# Swapping side chains on a minibinder for a VapC family toxin

The target is a type II toxin-antitoxin system VapC family toxin from Sphingomonas, possibly just one domain of it.

Target sequence: MIRALDTNILLRLLTGDDADQARVARSIIDEDFIVTATVFIETAWVLRSRYGWNRTKLAQGLRMVIDLPHAVSVPDHAAWAIDRLEAGADFADMMHIATAAGATRFATFDQGVAKKAGAAAPLSIETLA

Starting binder sequence: RPLTPREAAIANARDMIEQAADSGGSPSFARQYLRFFADNHGLSPDDLDELLAELEEAFAARQ

Here is the predicted structure of the unmutated complex.
Amino acid sequence: MIRALDTNILLRLLTGDDADQARVARSIIDEDFIVTATVFIETAWVLRSRYGWNRTKLAQGLRMVIDLPHAVSVPDHAAWAIDRLEAGADFADMMHIATAAGATRFATFDQGVAKKAGAAAPLSIETLA
Amino acid sequence: RPLTPREAAIANARDMIEQAADSGGSPSFARQYLRFFADNHGLSPDDLDELLAELEEAFAARQ
Repeated sequence: MIRALDTNILLRLLTGDDADQARVARSIIDEDFIVTATVFIETAWVLRSRYGWNRTKLAQGLRMVIDLPHAVSVPDHAAWAIDRLEAGADFADMMHIATAAGATRFATFDQGVAKKAGAAAPLSIETLA
Repeated sequence: RPLTPREAAIANARDMIEQAADSGGSPSFARQYLRFFADNHGLSPDDLDELLAELEEAFAARQ
């Protein structure tokens, strides 16, 4: 059996703010699970906006999740996107680039996206006028 | 009597240590998680050192 995890499970795991639910979350990650890109984006936003986590702490937590031994599916290039988040990039933008499998370019009107994605971006960034 | 925030965090960490050791998981990962947990809850370096020692004993006892 493989579970897809909801944002709240990651929040309990990462924050430990509810001891009973954190215990349940810790048992859930001992069996195979997946985390989708939309859940990663929401988790990052909640931890930053609601829990006040800084970029370094947030990146550490997200890295721990993608490195869990039973994480059988996490978004492609999640490690790159997390590195960019720590460096100051908007995480949702980086995850949009990271998960654009099948595209040869990522098109945007935002000049900041190419700068934040950096030279190691998994997809060529096209800044439109 | 109610636990202080520090006492509650230590109790929670000990529960996590037992859960990790019982599951037969990686001691390396459990150490990484414990360090992250201690930081989240503002535990002192001395508290963390004690908990890390307890983690090692718990995994060793289940070998």

Every structure and outcome here is a computer prediction, and none has been tested in the laboratory.

## Round 1

Q: The starting binder is our template, the design to beat. What does the swap Y33V do in its second helix?

A: Predicted affinity decreases sharply. The binder's Tyr33 lies against the target's Leu13, Arg26 and Met64 and hydrogen bonds to the Leu13 backbone. With valine, the binder cannot be placed reliably. A short, branched side chain probably lacks the reach for this largely nonpolar patch.

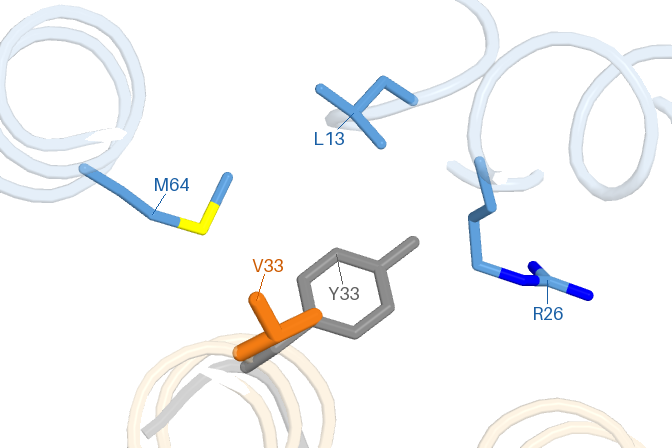
Y33V near the target's Leu13, Arg26 and Met64, with the old side chain gray, the new one orange and target residues blue. Dashes in these pictures mark polar contacts in a single prediction; the description keeps to bonds found in a majority of the models.

## Round 2

Q: What about D15P in helix 1, together with Y33F and F36V in helix 2?

A: The design ranks far worse, and its position on the target is uncertain. Proline removes Asp15's salt bridges to the target's Arg23 and Arg26 and tends to disrupt helices. Phe33 has no hydroxyl, and valine shrinks Phe36, which covers the target's Leu14, Trp53, Gln60, Gly61 and Met64. Any of these could contribute.

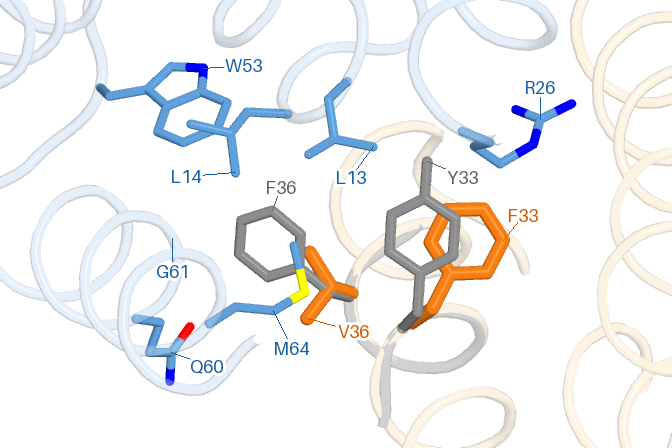
F36V and Y33F overlaid on the template's pose, near the target's Leu13, Trp53 and Met64.

## Round 3

Q: How does the binder respond to D15G, F29Y and F36N?

A: Predicted binding is much weaker. No dependable complex emerges, so we reason from the template. Glycine drops the charge at 15, tyrosine adds a hydroxyl to a ring that touches the target's Met64 and Leu68, and asparagine puts a small polar group where Phe36 buries nonpolar surface. Their effects cannot be separated.

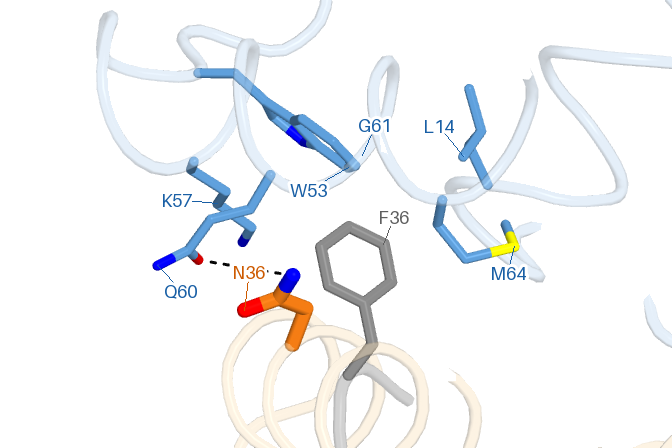
F36N among the target's Leu14, Trp53 and Met64.

## Round 4

Q: Suppose we make only Q19Y, in helix 1?

A: It ranks lower. The binder's Gln19 hydrogen bonds to the target's Arg26 and to the backbone of Arg23, while resting along Arg26. The tyrosine variant has no trustworthy placement. A rigid ring probably cannot reproduce the bonds of a flexible amide.

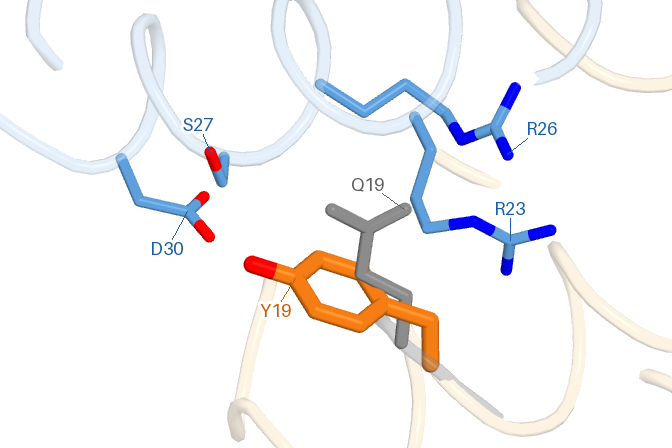
Q19Y beside the target's Arg23 and Arg26.

## Round 5

Q: What happens with N12Q, earlier in the same helix?

A: Predicted affinity increases. The binder's Asn12 only grazes the target's Gly16, Ala19 and Arg26. Glutamine, longer by a methylene, hydrogen bonds to the Gly16 backbone and settles against Ala19, so the extra reach seems to bring the amide into range. The binder's His41 also picks up Gly16. This becomes the template.

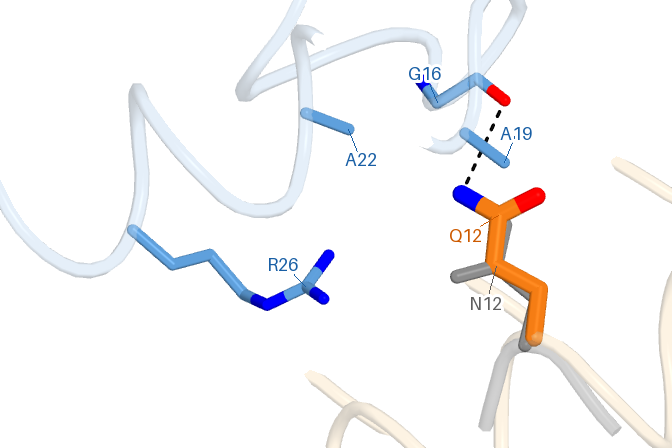
N12Q near the target's Gly16 and Ala19.

## Round 6

Q: Where does combining Q19D, Y33F and N40H lead?

A: To a far lower rank, with no reliable binding arrangement. Aspartate shortens the side chain that bonds to the target's Arg23 and Arg26, and phenylalanine cannot make tyrosine's bond to Leu13. Histidine replaces Asn40, whose amide links to the target's Lys57 and Leu14 backbone. We cannot tell which matters most.

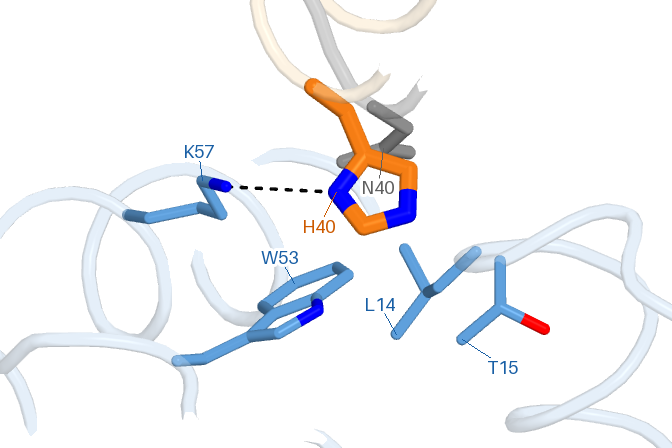
N40H near the target's Leu14, Trp53 and Lys57.

## Round 7

Q: And S23A at the end of helix 1, with Q32M and Y33L?

A: The set is predicted to impair binding. Ala23, like serine, only brushes the target's Asp30, and Met32 keeps glutamine's contact with Met64. Leu33 touches the target's Leu13, Arg26 and Met64 but loses the backbone hydrogen bond. The smaller residue at 33 may be costly, though it is not tested alone, and new contacts from the binder's Phe37 and Asn40 do not compensate.

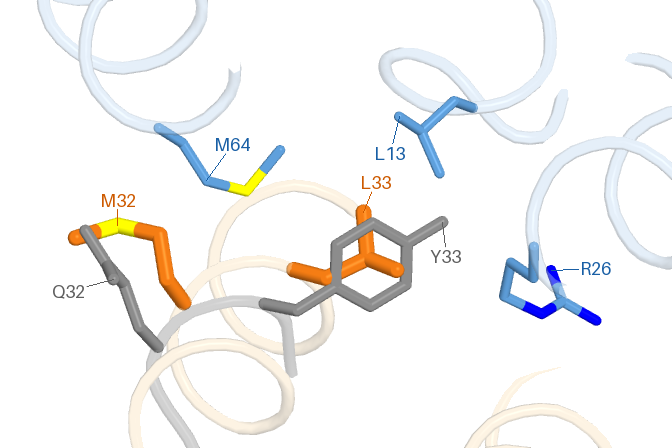
Y33L and Q32M with the target's Leu13, Arg26 and Met64.

## Round 8

Q: How does F29M fare, near the start of helix 2?

A: It ranks worse. The binder's Phe29 rests on the target's Leu68, whereas methionine merely skims Met64 and Leu68. In this template, the broad ring appears to fill the space better than a slender chain.

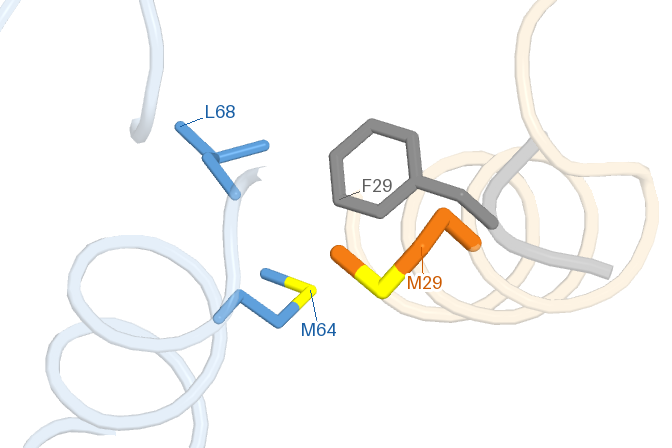
F29M beside the target's Met64 and Leu68.

## Round 9

Q: What does a lysine do at 33, in Y33K?

A: Predicted affinity falls steeply, and the complex cannot be modelled with confidence. Lysine has length, but it would bring a positive charge to where tyrosine meets the target's Leu13 and Arg26. Both a leucine and an arginine are likely to be poor neighbours for that charge.

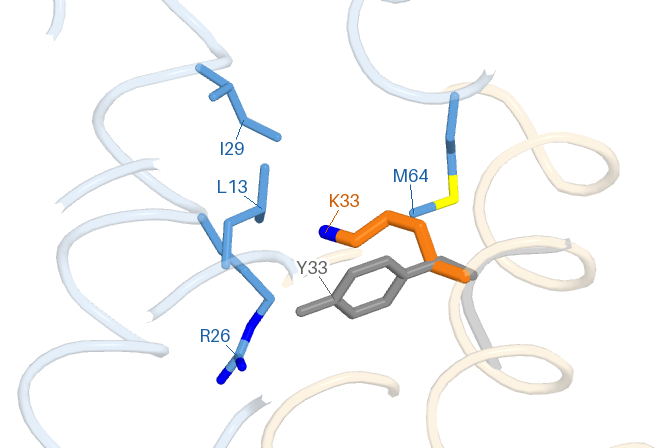
Y33K overlaid on the template's pose, near the target's Leu13 and Arg26.

## Round 10

Q: What follows from the adjacent swaps Q32R and Y33W?

A: Predicted binding is stronger. The binder's Arg32 keeps the contact with the target's Met64 and adds a salt bridge to Asp67. Trp33 gives up tyrosine's hydrogen bond and its Arg26 contact, but spreads over the target's Leu13, Leu14, Met64 and Leu68. Nearby, the binder's Phe29 reaches Asp67, and Asn40 shifts its backbone bond from Leu14 to Thr15. Charge pairing and nonpolar burial may both help, and both swaps enter the template.

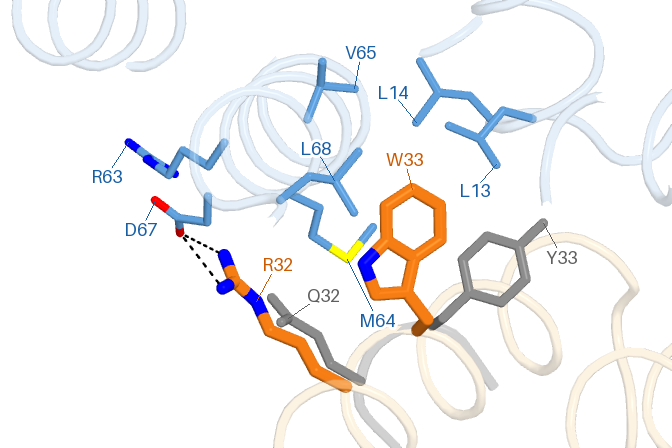
Y33W and Q32R with the target's Leu13, Leu14, Met64, Asp67 and Leu68.

## Round 11

Q: What about G25R, in the loop between helices 1 and 2?

A: The design ranks higher. Glycine makes no lasting contact, while arginine forms a salt bridge with the target's Asp30 and a hydrogen bond to the Arg26 backbone. The binder's Ser23 now bonds to Asp30 too. A long, positive side chain evidently suits this acidic spot, and Arg25 is carried forward.

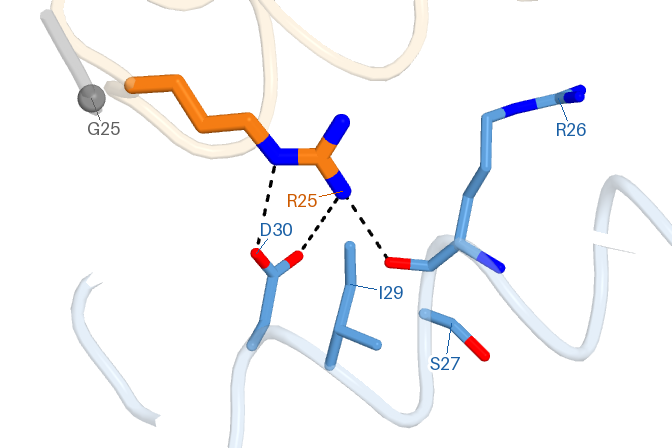
G25R near the target's Arg26 and Asp30.

## Round 12

Q: How does W33M compare with the template?

A: Predicted affinity is essentially unchanged. Of tryptophan's partners on the target, methionine retains only Met64, but the binder's Phe29 now reaches Met64 and Phe36 reaches Leu14. Those neighbours may make up the difference, so a ring at 33 seems dispensable here. With no gain, the template keeps Trp33.

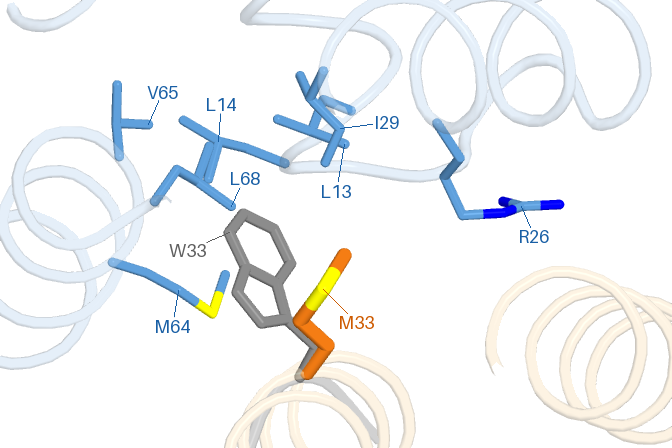
W33M among the target's Leu13, Leu14, Met64 and Leu68.

## Round 13

Q: What if helix 1 takes Q12I, D15Y and M16D at once?

A: It ranks far worse, with no credible placement. Isoleucine cannot make Gln12's bond to the target's Gly16, and tyrosine cannot form Asp15's salt bridges. Aspartate brings a charge that might suit the target's Arg26, but sacrifices Met16's nonpolar contact with it. This round cannot apportion the loss.

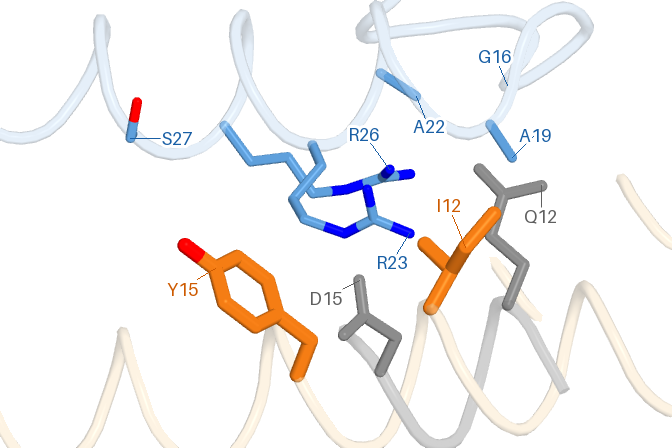
Q12I and D15Y near the target's Gly16, Ala19, Arg23 and Arg26.

## Round 14

Q: What comes of pairing M16A with R32Y?

A: The pair is predicted to impair binding greatly. The binder's Ala16 still touches the target's Arg26, and Tyr32 still touches Met64, but the salt bridge to Asp67 is gone. The binder's Trp33 also loses Leu13 and Leu14, and Phe29 loses Pro69. Helix 2 appears less well seated, though either swap could be responsible.

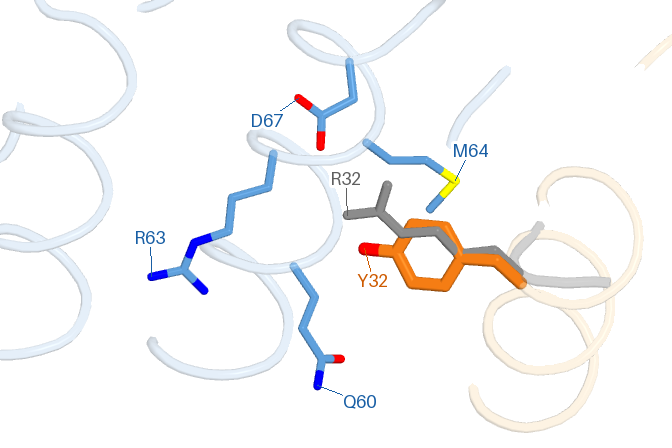
R32Y beside the target's Met64 and Asp67.

## Round 15

Q: How does N40Y do, near the end of helix 2?

A: Predicted affinity decreases. The binder's Asn40 hydrogen bonds to the target's Lys57 and Thr15 backbone. Tyrosine instead leans on Thr15 and Trp53 and bonds to Trp53, while the binder's Asp39 pairs with Lys57. The new contacts look reasonable and do not clearly explain the drop; perhaps the compact amide fits more precisely.

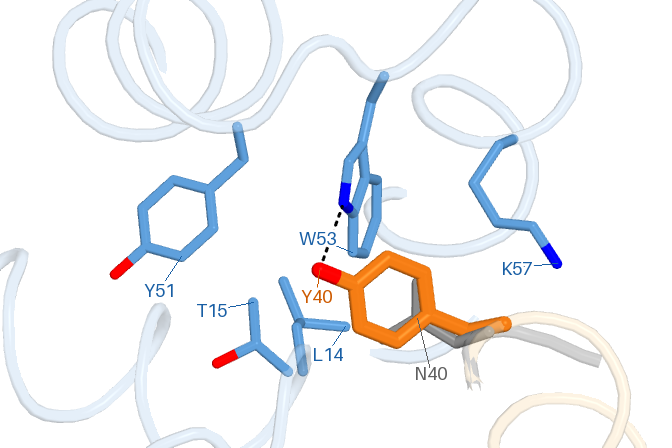
N40Y with the target's Thr15, Trp53 and Lys57.

## Round 16

Q: Now take M16L and F36A together. What changes?

A: The variant ranks much lower and finds no convincing pose. Leucine is a fairly conservative replacement against the target's Arg26. Alanine removes the whole ring that lies on the target's Trp53, Lys57, Gln60, Gly61 and Met64. That gap is the likelier cause, although it is not isolated.

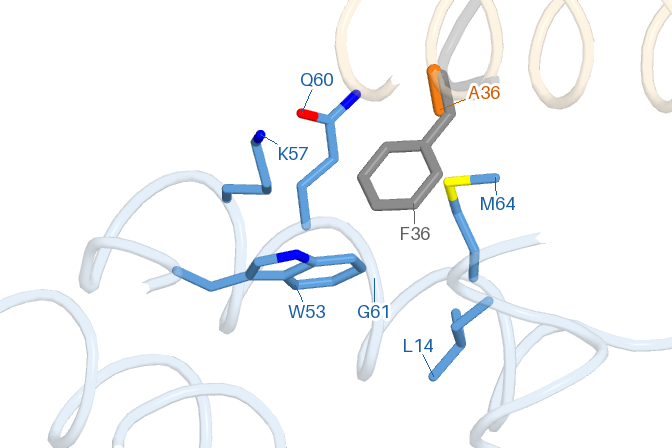
F36A overlaid on the template's pose, near the target's Trp53, Gly61 and Met64.

## Round 17

Q: What does D15Y do by itself?

A: Predicted binding is far weaker, and the binder's placement becomes unreliable. Asp15 offers a compact negative charge to the target's Arg23 and Arg26, whereas tyrosine is bulky and neutral. This swap alone is enough for a large loss, which suggests that the salt bridges anchor helix 1.

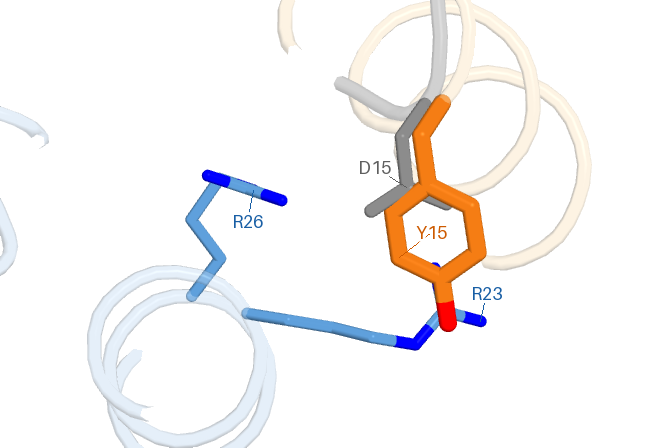
D15Y overlaid on the template's pose, beside the target's Arg23 and Arg26.

## Round 18

Q: What about S26D in the loop, F29M in helix 2 and A53R in helix 3?

A: The combination ranks better and becomes the template. The binder's positions 26 and 53 have no persistent target contact before or after. Met29 keeps the target's Asp67 but lets go of Leu68 and Pro69, while Trp33 gains Val65. These contacts do not explain the improvement. F29M alone ranked worse in an earlier template, so its effect may depend on context, or the other swaps may outweigh it.

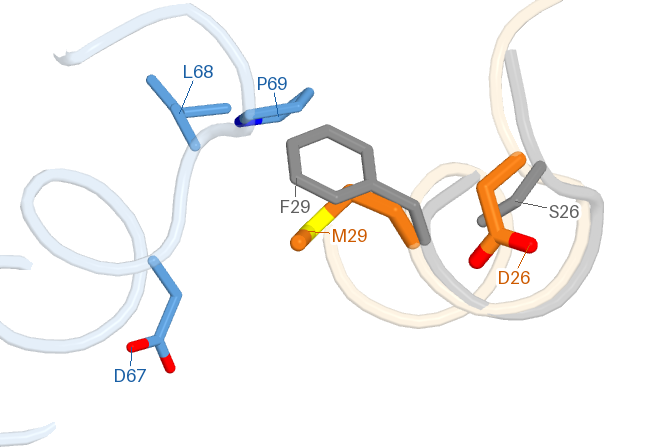
F29M and S26D with the target's Asp67, Leu68 and Pro69.

## Round 19

Q: How do D15L, R25K and F36I fare together?

A: Predicted affinity decreases greatly, and no pose can be trusted. Leucine cannot form salt bridges with the target's Arg23 and Arg26. Lysine keeps the charge facing the target's Asp30 but has fewer ways to hydrogen bond than arginine, and isoleucine lacks the broad face that Phe36 presents. The losses may compound.

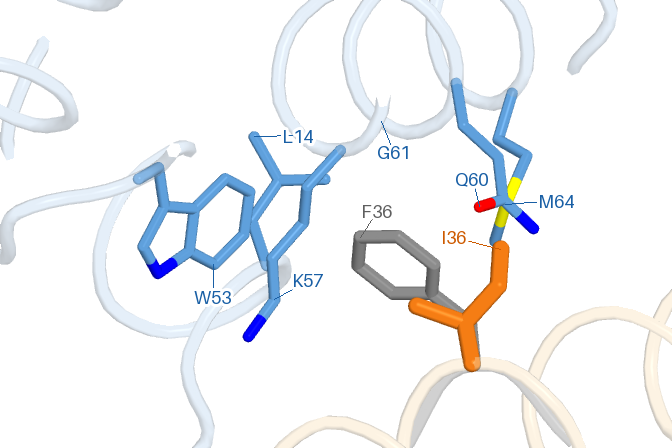
F36I overlaid on the template's pose, near the target's Trp53, Gly61 and Met64.

## The resulting design

The best design is the one from round 18. It carries N12Q, G25R, S26D, F29M, Q32R, Y33W and A53R, ranks far higher than the start, and has a confidently predicted interface.

Final binder sequence: RPLTPREAAIAQARDMIEQAADSGRDPSMARRWLRFFADNHGLSPDDLDELLRELEEAFAARQ

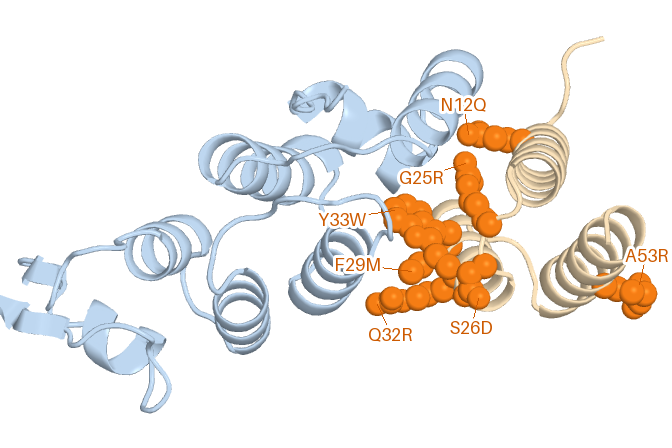
The whole final complex, with the target pale blue, the binder pale orange and side chains that differ from the start as orange spheres.

## What this target wants from a binder

The predictions favor a nonpolar core on the binder's helix 2. Position 33 calls for a large or long uncharged side chain over the target's Leu13, Leu14 and Met64: tryptophan serves, methionine does about as well, and valine and lysine should be avoided. Phe36, against the target's Trp53 and Met64, seems worth keeping. Every design with a smaller residue there ranks far worse, though each carries other swaps too.

Around that core, the predictions favor complementary charges. The binder's Asp15 meets the target's Arg23 and Arg26, Arg25 meets Asp30, and Arg32 meets Asp67. The evidence is most direct for positions 15 and 25, where single swaps test it.

At the edges, they favor amides of the appropriate length: the binder's Gln12 for the target's Gly16 backbone, Gln19 for Arg26 and the Arg23 backbone, and Asn40 for Lys57. Avoid tyrosine at 15, 19 or 40, where trading a compact polar group for a bulky ring weakens predicted binding each time.